Interviewer: A tyrosine stands out in one of the target's loops, with a phenylalanine close by. The protein is a nucleotidyltransferase domain-containing protein from Bacillota, possibly just one domain of it, and our binder is a nanobody, numbered sequentially along its chain.

The target sequence: MVRSFAEAAAVIRTTVMDKYPQVSRAFIFGSFADGVQTADSDLDVLIETRVAMGLSFLSLIQDIERAAGLVVDVITTRQALELESKFGYEITKKARIVYERAED

The starting nanobody: EVQLVESGGGLVQPGGSLRLSCAASGGTFRTLVMGWFRQAPGKEREFVAAIFVRAGSTAYADSVKGRFTISADNSKNTAYLQMNSLKPEDTAVYYCAKVDRGMRTDWGQGTLVTVSS

Computed backbone of the complex, before any changes:
């Protein structure tokens, strides 16, 4: 079971790199990004996509959950902006990058 | 169909406390965020607090930070708003809101909170 930012970051990078070319950048937000995670914390993941994920979104969540050993929420940067505009969240400001795909 | 049922509103003296509850039922998509908004007479609806129901990440309006605490019981599909140190300025109809993974927002009917000396 992942317990640290570094462990979570490694799981996300490994999962995304080869299997999810739709993902251009990935970030952690929430308790793991703030360094206040506990044994009961879920992992919050923010992704930037080049194209719509479609059904791959569900499999991405499942793959990260399996590798991390805890419940994972994944949202897109577009969803994060909608939440910030509707609620007082500071998701994008506090998110910490863990993966960025190299440009071709 | 999604239903949101608020409860816990009422009349309270300044400095008092109330706890609001919002129970969500129905819907086909996983709940992502639950939150509270309020609307005072003659004013626009304003954000109060929100929580990611699984991850527990919270956000608060500046006017309520330190006084209000939002929490969630994901097993009961319920969010709670603990309101302490209430002021007359907190008087409003409080609306629960739910956002699912498809970014659809659903609203409750509202519960009245009156803070009056």
């Amino acid at each position: 079971m992942v317990r640290s930012f570094a462990e979570a970051a490694a799981v996300i990078r490994t999962t995304v790199m080869d299997k999810y070319p739709q993902v251009s950048r990935a970030f952690i937000f929430g308790s793991f990004a703030d360094g206040v995670q506990t044994a009961d914390s879920d992992l919050d993941v923010l992704i930037e996509t080049r194209v719509a994920m479609g059904l791959s979104f569900l499999s991405l969540i499942q793959d990260i959950e399996r590798a991390a050993g805890l419940v994972v929420d994944v949202i897109t940067t577009r969803q994060a902006l909608e939440l910030e505009s509707k609620f007082g969240y500071e998701i994008t400001k506090k998110a910490r990058i863990v993966y960025e795909r190299a440009e071709d | 169909e999604v239903q949101l049922v608020e409860s816990g509103g009422g009349l309270v003296q300044p400095g008092g406390s109330l706890r609001l509850s919002c129970a969500a039922s129905g819907g086909t998509f996983r709940t992502l965020v639950m939150g509270w908004f309020r609307q005072a007479p003659g004013k626009e609806r304003e954000f109060v607090a929100a929580i990611f129901v699984r991850a527990g990440s919270t956000a608060y309006a500046d006017s309520v930070k330190g006084r209000f605490t939002i929490s969630a019981d994901n097993s009961k599909n319920t969010a709670y708003l603990q309101m302490n140190s209430l002021k007359p300025e907190d008087t409003a109809v409080y609306y629960c809101a739910k956002v699912d993974r498809g970014m659809r927002t659903d609203w409750g009917q509202g519960t009245l909170v009156t803070v009056s000396s």

What kind of evidence do we have?

Designer: Every structure and binding verdict here comes from computation, with nothing measured. Each design is compared with the incumbent, the best so far. Initially that is the starting nanobody, which has no reliable placement on the target.

Interviewer: What does glutamine in place of the binder's Arg101, in CDR3, do?

Designer: Affinity is expected to stay about the same. The replacement removes a positive charge, but neither version settles into a trustworthy pose, so the incumbent stays.

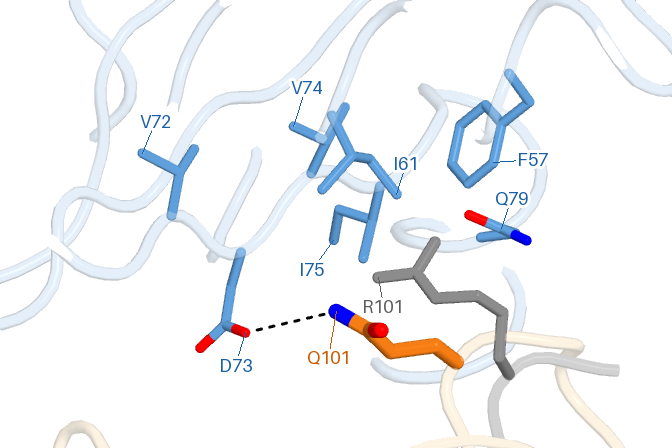
Glutamine in place of Arg101 near the target's Phe57, Asp73 and Gln79, with the old side chain gray, the new one orange and target residues blue. Throughout, dashed lines are the polar contacts of just the one model drawn; the text goes by what most predictions agree on, which may be fewer bonds.

Interviewer: And leucine in place of Phe52, in CDR2?

Designer: No real change in affinity is predicted. The position stays hydrophobic without its ring, and the binder's placement remains uncertain.

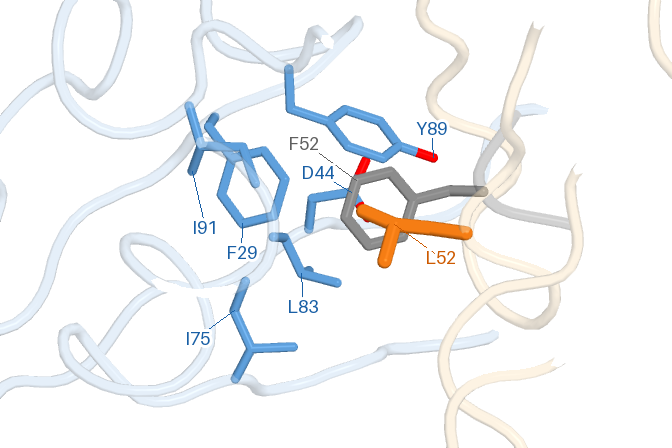
Leucine in place of Phe52, with the target's Phe29, Ile75 and Tyr89.

Interviewer: Phenylalanine in place of Arg54, in the same loop?

Designer: That is expected to reduce affinity. Losing the charge may matter, though no dependable contacts exist to confirm it.

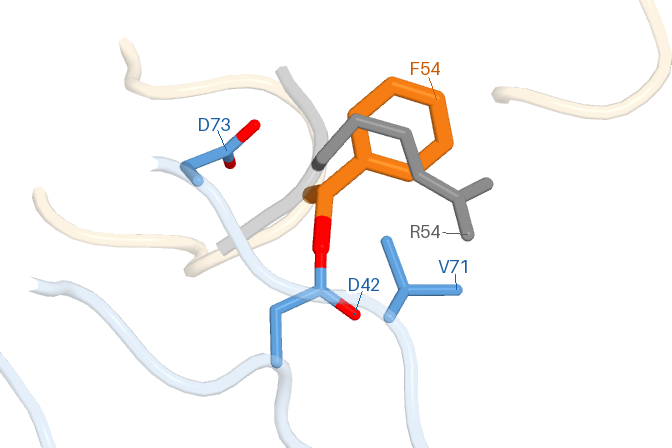
Phenylalanine in place of Arg54, with the target's Asp42, Val71 and Asp73.

Interviewer: What about histidine in place of Met103, in CDR3?

Designer: Predicted affinity falls. A flexible, hydrophobic chain becomes a polar ring, but the pose is too uncertain to explain the loss.

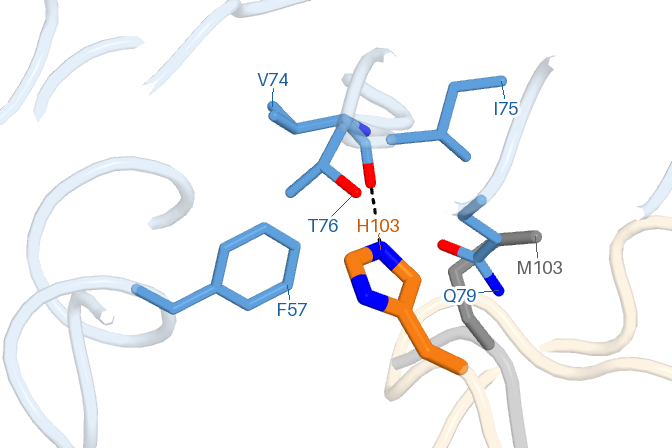
Histidine in place of Met103 near the target's Phe57, Ile75 and Gln79, with the old binder laid onto the new pose.

Interviewer: Suppose that histidine comes with serine in place of Leu32, in CDR1.

Designer: The pair is also expected to reduce affinity, again without a credible pose. Histidine alone is already unfavorable, so serine's share is unclear.

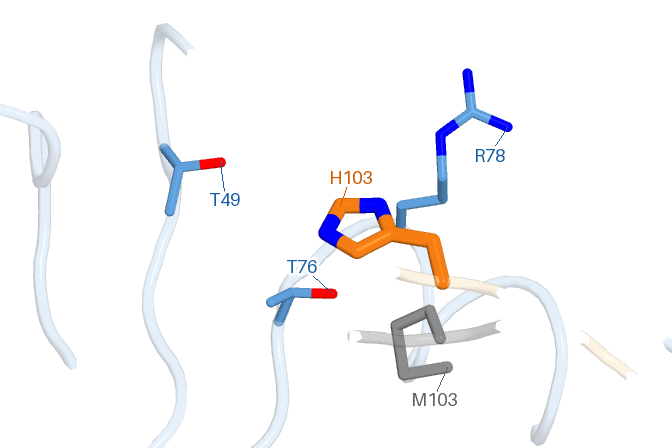
Histidine in place of Met103 in the paired design, near the target's Thr76 and Arg78, with the old binder laid onto the new pose.

Interviewer: Phenylalanine in place of Ala55, in CDR2?

Designer: Weaker binding is predicted. The loop may not tolerate the bulk, although the unsettled placement leaves that a guess.

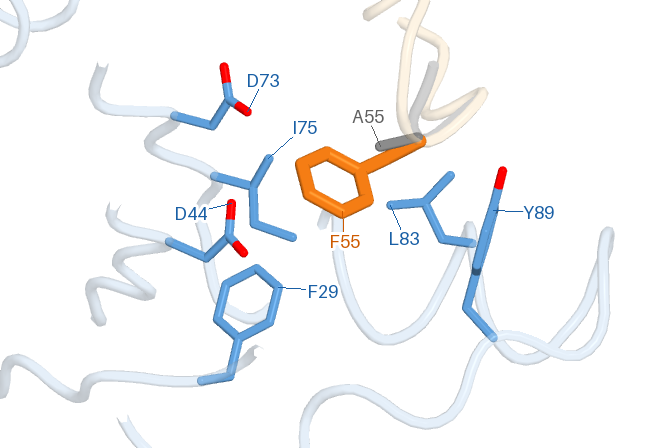
Phenylalanine in place of Ala55 near the target's Phe29, Asp73 and Tyr89, with the old binder laid onto the new pose.

Interviewer: How does tryptophan in place of Thr58 fare?

Designer: It is expected to reduce affinity. This large ring in CDR2 brings no well-defined interface with it.

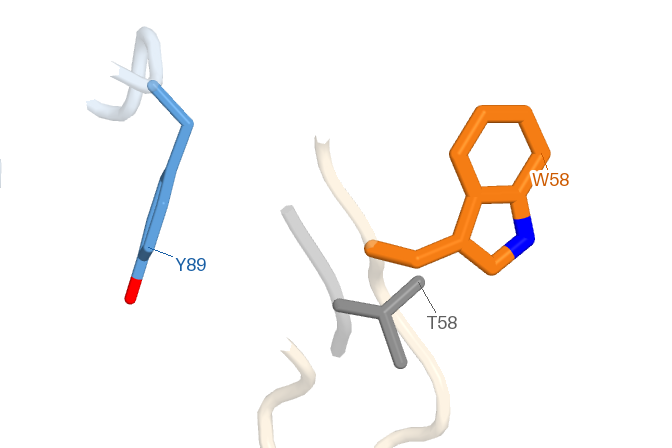
Tryptophan in place of Thr58, with the target's Tyr89.

Interviewer: Aspartate in place of Ile51?

Designer: Modelled affinity drops. This CDR2 position usually faces a nanobody's core, where a charge would be costly, but no reliable pose supports that inference.

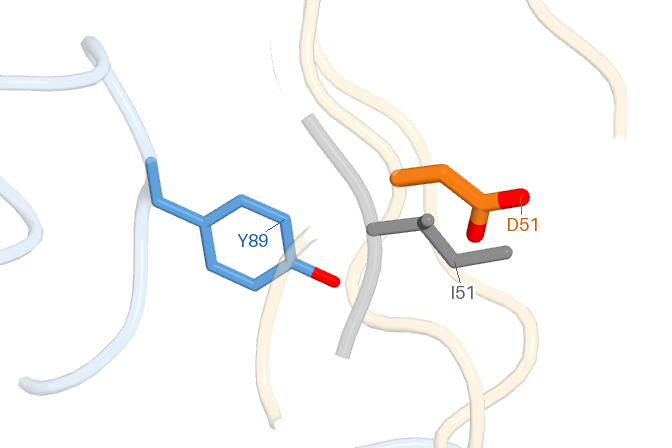
Aspartate in place of Ile51, with the target's Tyr89.

Interviewer: Take asparagine in place of Gly35, in CDR1, with threonine in place of Arg101.

Designer: Together they are expected to reduce affinity. The docking stays ambiguous, and neither replacement can be blamed separately.

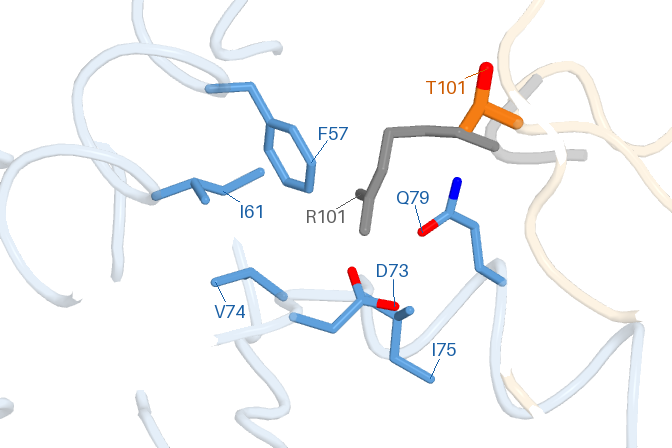
Threonine in place of Arg101, with the target's Phe57, Asp73 and Gln79.

Interviewer: And asparagine in place of Met103?

Designer: Binding is predicted to weaken. As with histidine, a polar group may be a poor substitute for methionine, though the contacts remain unresolved.

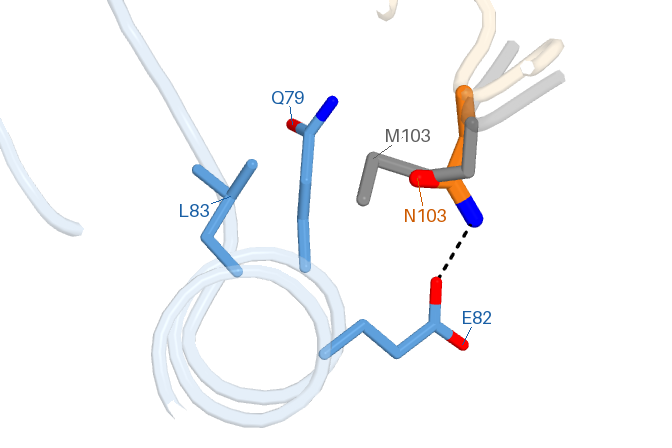
Asparagine in place of Met103, with the target's Gln79, Glu82 and Leu83.

Interviewer: What follows from glycine in place of Ser57, in CDR2?

Designer: Expected affinity is essentially unchanged. A backbone hydrogen bond to the target's Tyr89 can now be discerned, but the starting nanobody remains the incumbent.

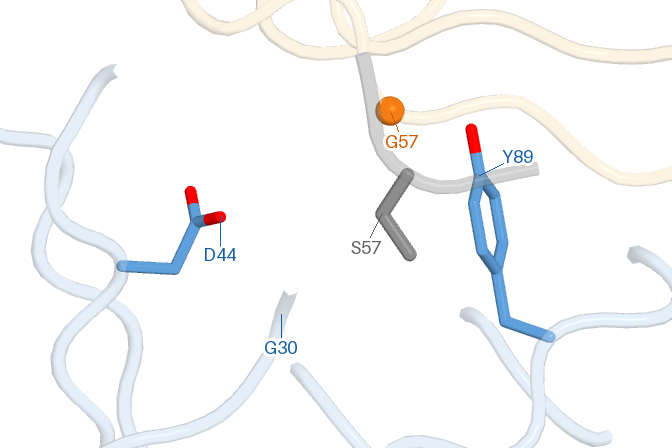
Glycine in place of Ser57, with the target's Gly30, Asp44 and Tyr89.

Interviewer: And tyrosine in place of Ser57?

Designer: This is expected to enhance affinity, and it becomes the incumbent. Where serine has no settled contacts, tyrosine lies against the target's Phe29, Gly30 and Tyr89 and makes a backbone hydrogen bond to Tyr89. Glycine makes that bond too, so the gain probably comes from the ring, whose flat face suits aromatic neighbors and the exposed backbone of a glycine.

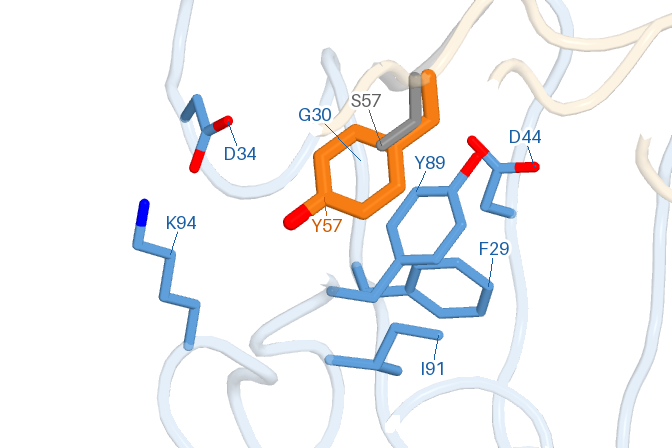
Tyrosine in place of Ser57, with the target's Phe29, Gly30 and Tyr89.

Interviewer: With Tyr57 carried forward, what about glutamine in place of Gly35?

Designer: It is expected to reduce affinity sharply. Glycine only grazes the target's Phe87, and with glutamine the pose becomes unreliable. There may be no room for a side chain, which would also fit the earlier design containing asparagine here.

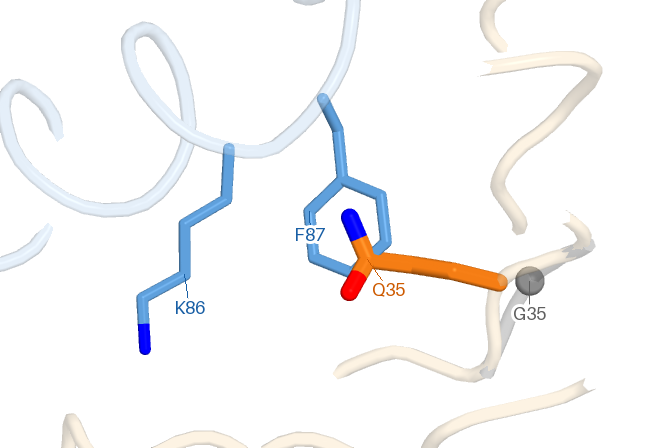
Glutamine in place of Gly35 near the target's Lys86 and Phe87, with the variant laid onto the earlier design's pose.

Interviewer: Lysine in place of Tyr57, plus tryptophan in place of Met103?

Designer: A large loss of affinity is predicted. In the incumbent, Tyr57 covers its aromatic patch while Met103 rests against the target's Gln79, Glu82 and Leu83. With both replaced, the binder has no convincing placement, and either replacement could be responsible.

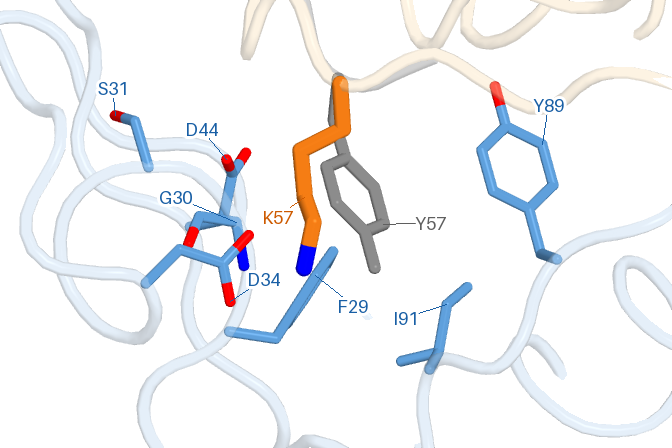
Lysine in place of Tyr57 near the target's Phe29, Gly30 and Tyr89, with the variant laid onto the earlier design's pose.

Interviewer: How about lysine in place of Arg54, with glycine in place of Ala55?

Designer: The pair is expected to enhance affinity greatly, giving a new incumbent. Lysine keeps arginine's salt bridge to the target's Glu65 and its contacts with Val71 and Asp73, and adds a hydrogen bond to the backbone of Val72. At binder position 55, the backbone hydrogen bond moves from the target's Asp42 to Asp73, while the binder's Arg101 loses its salt bridge with Asp73. A slimmer cation beside a flexible glycine may fit this target strand more closely, but the credit cannot be divided.

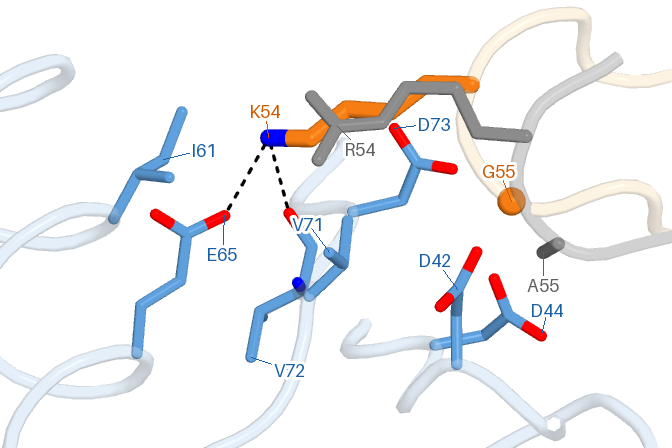
Lysine and glycine in place of Arg54 and Ala55, with the target's Asp42, Glu65, Val72 and Asp73.

Interviewer: Keeping those, what does leucine in place of Ala50, in CDR2, do?

Designer: It is expected to reduce affinity, so alanine stays. Alanine touches the target's Phe87 and Tyr89 and forms a backbone hydrogen bond to Tyr89. Leucine keeps Phe87 and reaches Ile91, but gives up Tyr89. The binder's Ile51 also loses its backbone bond to Tyr89, and Phe52 its contact with that residue. The binder's Phe47 shifts from the target's Gly88 to Tyr89, and its Val99 reaches the target's Leu83 and Lys86, apparently without compensating. The extra bulk probably pushes the two backbones apart.

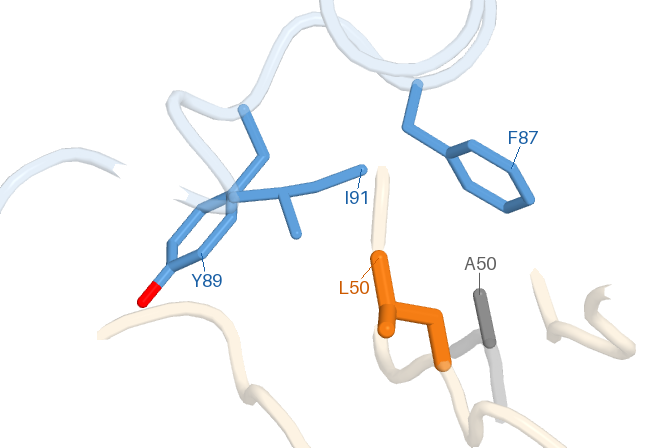
Leucine in place of Ala50, with the target's Phe87, Tyr89 and Ile91.

Interviewer: Serine in place of Arg101?

Designer: Predicted affinity holds roughly level, and the incumbent keeps arginine. Serine retains the backbone hydrogen bond to the target's Gln79 but loses the contact with Phe57 and the hydrogen bond to Val74's backbone. As with glutamine earlier, the arginine side chain seems to contribute little.

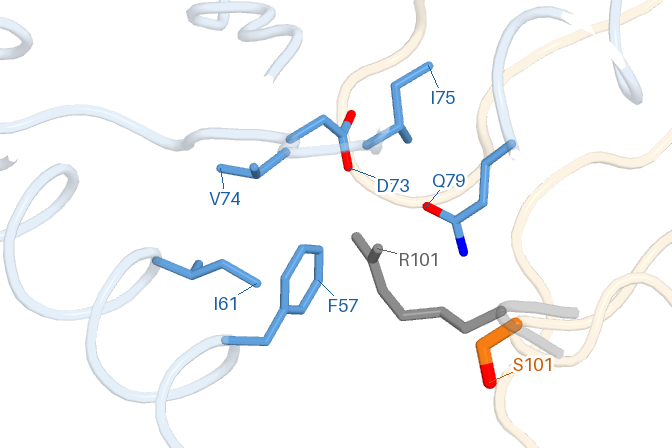
Serine in place of Arg101, with the target's Phe57, Val74 and Gln79.

Interviewer: And methionine in place of Val99, in CDR3?

Designer: That replacement is expected to enhance affinity and is kept. Valine meets only the target's Phe87, whereas methionine also reaches Glu82 and Leu83 on the adjoining helix. The binder's Thr105 gains contact with Phe87, and its Met103 picks up the target's Arg78 while losing Leu83 and a backbone hydrogen bond to Lys86. The longer, pliable chain probably fills this hydrophobic corner better.

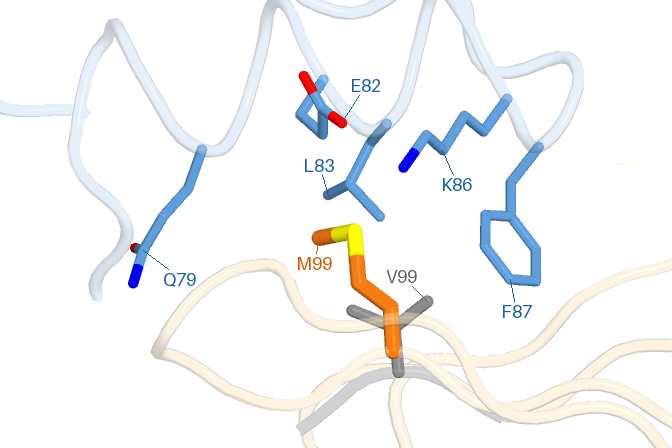
Methionine in place of Val99, with the target's Glu82, Leu83 and Phe87.

Interviewer: Which design comes out best overall?

Designer: The one carrying Lys54, Gly55, Tyr57 and Met99. It is expected to bind far more strongly than the start, and its modelled interface is well defined.

Its sequence: EVQLVESGGGLVQPGGSLRLSCAASGGTFRTLVMGWFRQAPGKEREFVAAIFVKGGYTAYADSVKGRFTISADNSKNTAYLQMNSLKPEDTAVYYCAKMDRGMRTDWGQGTLVTVSS

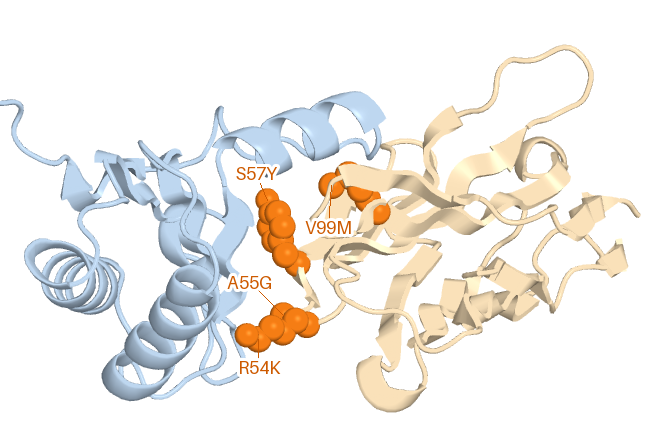
The final complex, with the target pale blue, the binder pale orange and side chains differing from the start as orange spheres.

Interviewer: So what does this target want from a binder?

Designer: The predictions favor a close fit around the target's Tyr89, with backbone hydrogen bonds from binder positions 50, 51, 52 and 57. That suggests a small side chain at 50 and an aromatic one at 57, reaching the target's Phe29 and Gly30. They favor lysine at 54 paired with glycine at 55, engaging the target's Glu65, Val72 and Asp73. The target's Phe87 suits hydrophobic company, supplied by the binder's Val33, framework Phe37 and Phe47, and a long, flexible side chain at 99.

Binder position 101 appears tolerant. The predictions discourage bulk at 35, 50 and 55 and, more tentatively because those poses are uncertain, a charge at 51, phenylalanine at 54, tryptophan at 58 and polar replacements for Met103.